Side-chain changes in a minibinder against a response regulatory domain-containing protein

The target is a response regulatory domain-containing protein, or possibly one domain of it.

Target sequence: MSNEIVFGPPGSSSQVAPPAIGQSTDDLSPGVDRLIRVLLLDDDAESLLLRSTILRKHGYLTESASTIQEASELLDQIDIAVLDYHLGAGQFGTEVASVLRRRRPEVPIIILSATLERRFGGVEDMHLLKGYSSVDDLLAALRSFEAKLRGKPVVVDARDFFYSRINMAMGEDVVLEVLSGEGDWLYVNEACARLLERPREWFPGRNLFIEFPEISADWRDILKTVVTTKETYIDRTYRGLLNLPRKGEEWVWNVLAFPMTLHDNQPGVVLTARILERKA

Starting binder sequence: ESAAERFRRLLERLERRIDDDDDDDDDDDIQGARAAYFIFKHQAEDFDLDDEEYADMIEVLKDFL

This is the structural model for those sequences.
Amino acid sequence: MSNEIVFGPPGSSSQVAPPAIGQSTDDLSPGVDRLIRVLLLDDDAESLLLRSTILRKHGYLTESASTIQEASELLDQIDIAVLDYHLGAGQFGTEVASVLRRRRPEVPIIILSATLERRFGGVEDMHLLKGYSSVDDLLAALRSFEAKLRGKPVVVDARDFFYSRINMAMGEDVVLEVLSGEGDWLYVNEACARLLERPREWFPGRNLFIEFPEISADWRDILKTVVTTKETYIDRTYRGLLNLPRKGEEWVWNVLAFPMTLHDNQPGVVLTARILERKA
Amino acid sequence: ESAAERFRRLLERLERRIDDDDDDDDDDDIQGARAAYFIFKHQAEDFDLDDEEYADMIEVLKDFL
């Protein structure tokens, strides 16, 4: 009788090539982590001060700029950029983003805006909507980008293999995903990826509450409850933002969410969701 | 014996394994087994599964026993 789960070794072909540019700042060294420098661009002095204060309390250095010219002078000194879109006087944060993408393509760019607009020409790595996104959402984004900058793997552990095995026995339409207590994706199956219209490889290192704020409204409370109570959540007739059908159709879900201890002893949640057919 | 009866027997074996909390096992192994248990139990309890669906779950459960 075999008591061993057999893992095939992962191939090494997914190795990320080092960037060709980026030796203008101190290298991030393994084992001794220098602080990440964040550019904050916003023409509102109160917002700049508030964000700078919060980020510094959470272990980031900040470089504040209120104009495109000030931001442009800092581009070689920063690791991550947080750029407000509307800067007044017909100026936009995407102007800085375009320069930064050309000069330092390795620097992640977060755009903040007051309205849901179409993507900003693809210059951004992430878009946060002011008024709906909390400080916690910005901090989660920064931690995700910080991990990538430090060369740390985002989704490579033995548990991905287990979930892939479990998924082989689930129906093609059953969503399976694994989230940290803070909403970071650790695993999604193909059904989840199709639902959210993204390839599976897009999800590692990204956060549900940041990427899909309108979908995530209910799920913030559900995940918090599962993690804090450590009890399984079941809703056999869930009607929420996971419901994809449009006008004239209603779909309900059978939802299971249960707590898990993640690889780093962090609390997490495993979620499954199955669409129930609706008869006319 | 039906596929559903075989599944229930294997699921009961898995339940006993995760309840025993064996100190020799990696935490990842036990967490994977727990995930398989809760997910497949829910599938069998809440849905009308056919023999093929049970057979698929049986094959995966063997990896965690």

All structures and binding outcomes here are computer predictions, judged by how a model scores the interface, and none has been measured.

The first mutant changes the starting binder by G32M in helix 2 and F64G in helix 3. G32 only grazes target F162 and I166, while F64 rests against both. The predicted effect is negative. M32 reaches target R159, F162, Y163 and M260, but G64 makes no steady contact, and binder Q31 and V60 lose packing. The methionine probably cannot repay these losses.

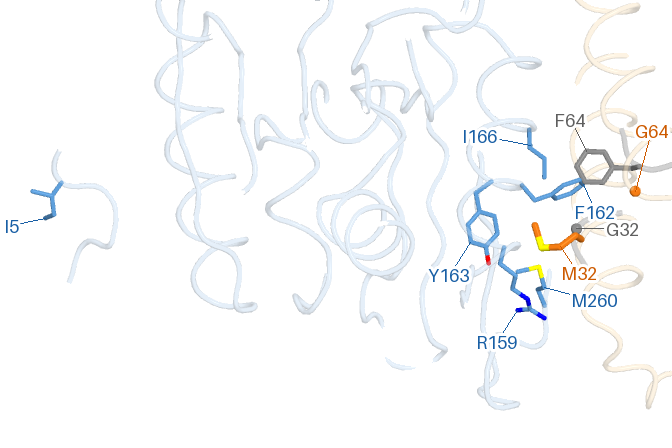
G32M and F64G near target R159, F162 and I166, with old side chains gray, new ones orange and target residues blue. Each close-up shows one of several predicted models, with close polar atoms joined by dashes; the text follows the consensus of the predictions, so the two can differ.

D28E and F38L alter two helix 2 residues: D28 forms a salt bridge with target R159, and F38 lies against target F258. The pair is predicted to be tolerated, and the baseline stays. E28 loses the bridge, while L38 still meets F258, suggesting that neither this bridge nor a ring at 38 is essential.

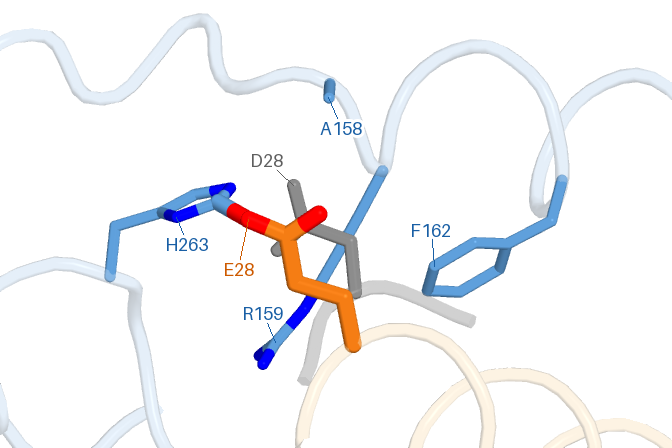
D28E beside target A158, R159 and F162.

D28L removes the same acid from target R159, while V60D replaces a helix 3 valine lying against target R165 and A169. By the model, this mutant is far less likely to bind. It cannot be placed reliably, so its contacts are unknown. Burying a charge beside A169 is a plausible cost, though the two changes are not separated.

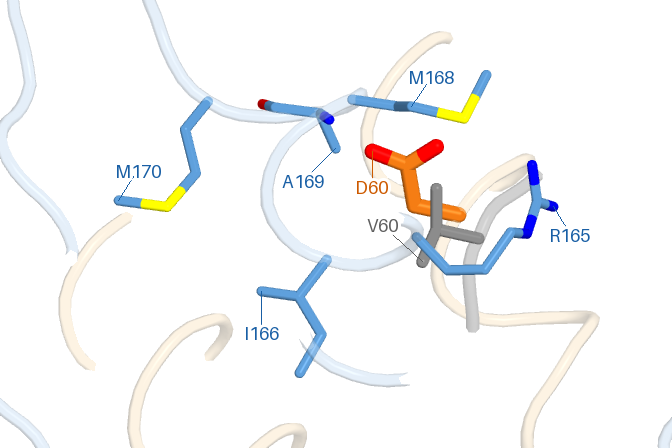
V60D laid onto the baseline pose, near target R165, I166 and A169.

Q43G and D46N both fall in helix 2. Q43 brushes target V174 and R274, whereas D46 forms a salt bridge with target R236 and a hydrogen bond with N254. The changes are predicted to be severely damaging, and no dependable pose emerges. Asparagine lacks the charge that pairs with R236, and glycine may loosen the helix.

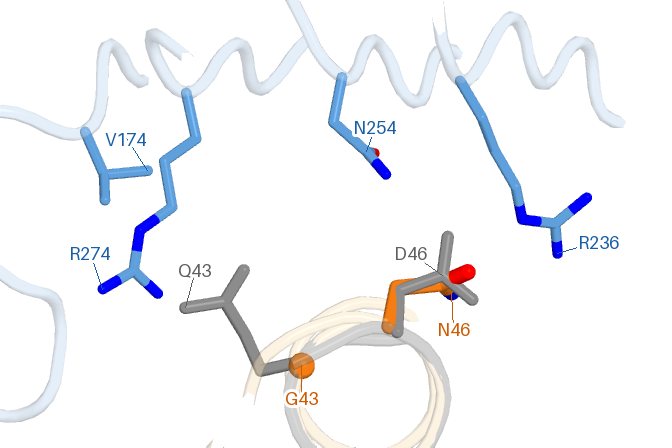
Q43G and D46N laid onto the baseline pose, with target V174, R236, N254 and R274.

Another mutant combines I39V, H42F, D46N and L49F. Binder I39 sits among target I166, M170, F258 and T272, and H42 contacts target I234 and L256 and hydrogen-bonds to N254. D46 pairs with target R236, and loop residue L49 skims target R274. The mutant is far inferior by the score. V39 no longer reaches F258, F42 loses the hydrogen bond, N46 keeps hydrogen bonds but no salt bridge, and F49 stays marginal. Any of these losses could contribute.

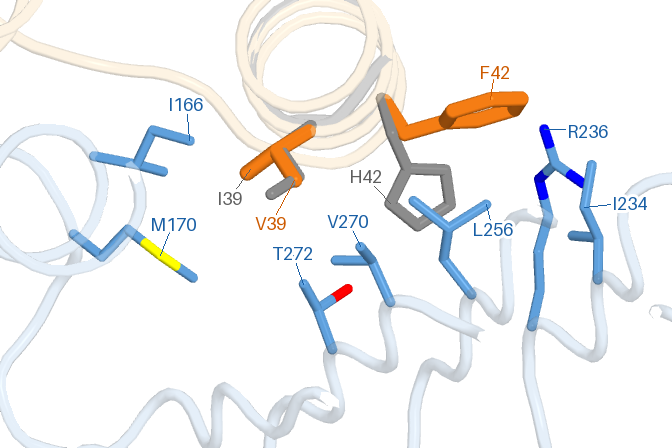
I39V and H42F among target I166, M170, I234 and L256.

R13K changes a helix 1 residue with no lasting target contact, and E53Q a helix 3 residue that scarcely reaches target R274. The predicted effect is neutral, and neither is kept. Neither new residue engages the target, which probably explains the small effect.

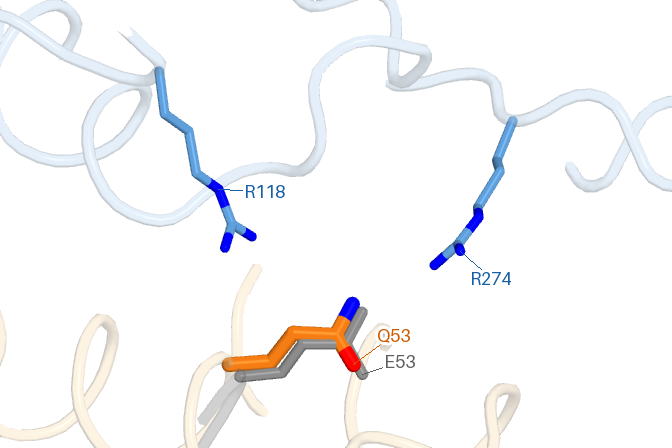
E53Q with target R118 and R274.

The next changes are G32N, F40S, E59R and D63N. Binder G32 and E59 touch the target only lightly, but F40 covers target I166 and A169, and D63 pairs with target R165. The predicted effect is strongly negative, with no reliable placement of the binder. Exchanging a large hydrophobic ring for serine is a likely cause, although it is not isolated.

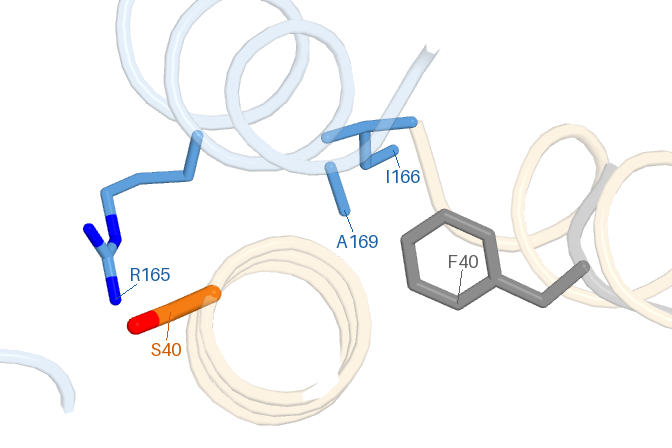
F40S laid onto the baseline pose, near target R165, I166 and A169.

F40L is then combined with F47E, M57F and L65I. Binder F40 lies on target I166 and A169, and loop residue F47 on target N254 and R274; M57 grazes A169, and L65 has no steady partner. The model rates this mutant much less likely to bind. In a shifted pose, L40 hardly reaches A169, while E47 bridges to R274 but leaves N254. F57 meets A169 and I65 remains free. The new contacts apparently cannot replace the original aromatic packing.

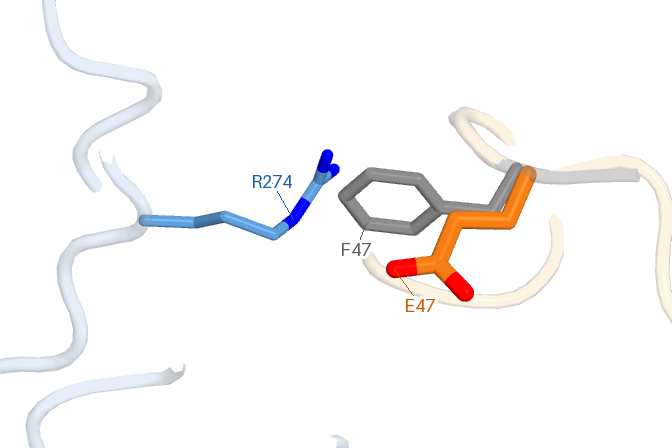
F47E beside target R274, with the old binder laid onto the new pose.

G32E and F38L replace the glycine near target F162 and I166 and the ring against target F258. The pair is predicted to be advantageous and becomes the baseline. The pose shifts, and E32 forms salt bridges with target R118 and R159 while leaning on F162. L38 retains F258, and binder Q31 gains a hydrogen bond to the backbone of target T261. Since F38L brings no gain alongside D28E, the likelier source is the glutamate, whose charge suits the two arginines.

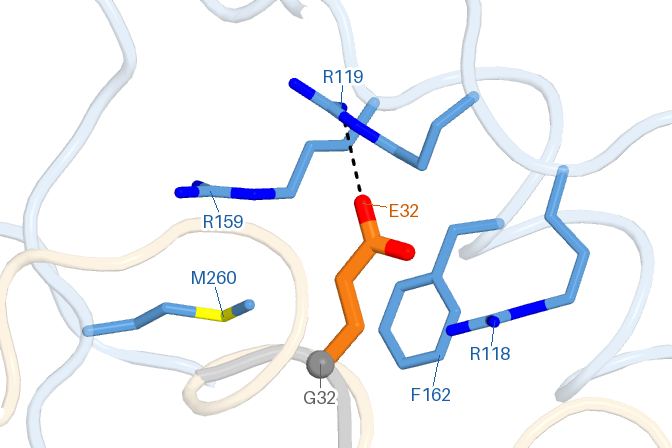
G32E near target R118, R159 and F162, with the old binder laid onto the new pose.

On this baseline, A36P replaces a helix 2 alanine lightly touching target F162 and I166, and F47D removes the ring from target N254 and R274. The mutant is inferior by the score. P36 contacts F162 and I166, and D47 pairs with R274, but binder D28 and E32 each lose a salt bridge. Proline may distort the helix, and an acid again seems a poor substitute for F47.

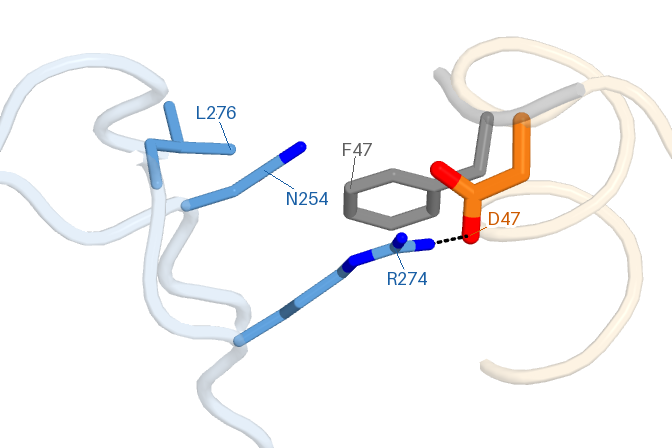
F47D with target N254, R274 and L276.

A33E, H42R, D46F and D56E come next. Binder A33 has no steady contact, H42 meets target N254 and L256, D46 engages target R236 and N254, and D56 rests on target A169. The set is predicted to be highly damaging. The pose moves, R42 lies against target F258, and F46 spreads over a patch including target I234, R236 and L256. E33 stays free and E56 keeps A169. The added packing seems not to offset the lost R236 salt bridge and N254 hydrogen bonds.

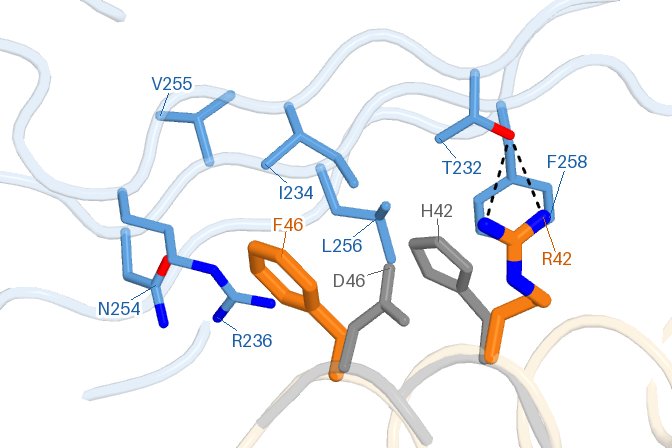
H42R and D46F near target R236, N254 and F258, with the old binder laid onto the new pose.

F40Y modifies the ring on target I166 and A169, while D63G removes an acid that touches target R118 and pairs with R165. The mutant is about level by the score and is not carried forward. Y40 preserves the packing and hydrogen-bonds to the I166 backbone, whereas G63 loses the bridge. Either both changes matter little or their effects cancel.

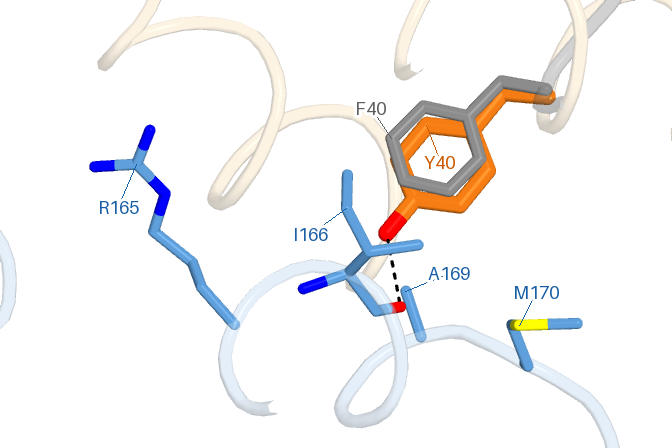
F40Y beside target I166, A169 and M170.

A further mutant carries D22A, E53L, M57Q and V60I. Binder loop residue D22 has no steady partner; in helix 3, E53 and M57 only brush target A169, and V60 contacts target R165. The predicted effect is positive, and all four changes enter the baseline. L53 settles on target A169 and M170, Q57 hydrogen-bonds to the A169 backbone, and I60 extends to target I166, while A22 remains free. Helix 3 probably fits this largely nonpolar target helix better, though no single change can be credited.

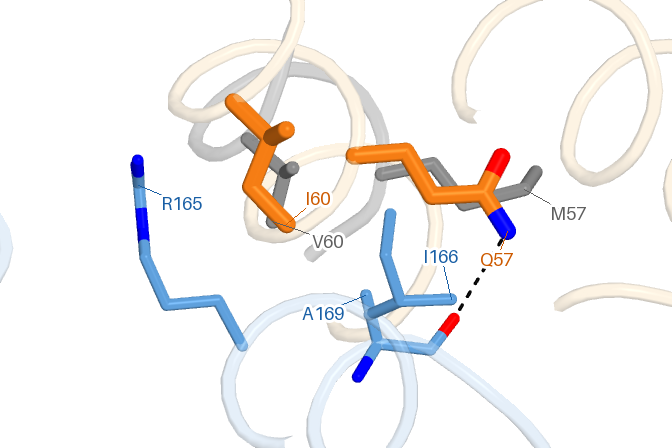
M57Q and V60I against target R165, I166 and A169.

D25A changes a loop residue without lasting contacts, and D56S an aspartate resting on target A169. Both together are predicted to be tolerated, leaving the baseline as it is. A25 stays free and S56 keeps the contact, so neither charge appears necessary.

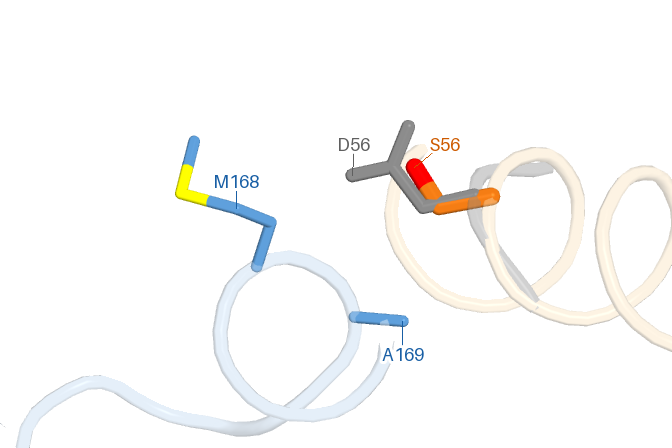
D56S beside target M168 and A169.

The best design overall, superior to the start by the score and with a confidently predicted interface, carries D22A, G32E, F38L, E53L, M57Q and V60I.

Final binder sequence: ESAAERFRRLLERLERRIDDDADDDDDDDIQEARAAYLIFKHQAEDFDLDDELYADQIEILKDFL

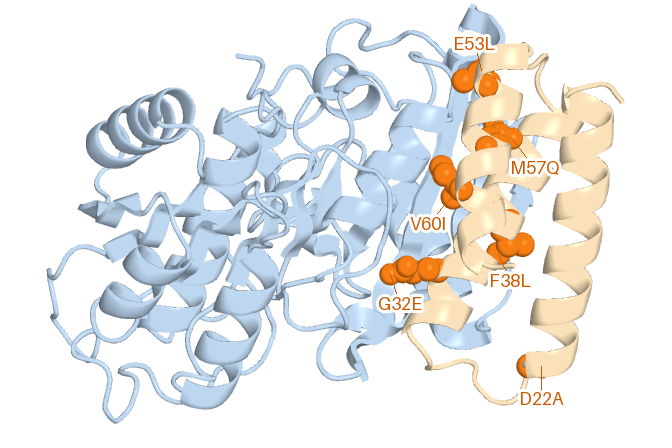
The final complex, with the target pale blue, the binder pale orange and side chains that differ from the start as orange spheres.

The predictions favor a hydrophobic center flanked by specific polar contacts. In the center, binder I39 reaches target I166, M170 and F258, an aromatic residue at 40 covers I166 and A169, and leucine suffices at 38. On one flank, glutamate at binder position 32 suits target R118 and R159. On the other, binder H42 and D46 supply hydrogen bonds to target N254, D46 pairs with target R236, and F47 lies against target R274. Along helix 3, nonpolar side chains at 53 and 60 with a hydrogen-bond donor at 57 are favored as a group.

The predictions disfavor mutants that remove the charge at binder position 46, strip the rings from 40, 47 or 64, put an acid at 60, or introduce proline or glycine into helix 2. Each of these warnings is an inference from changes made in combination.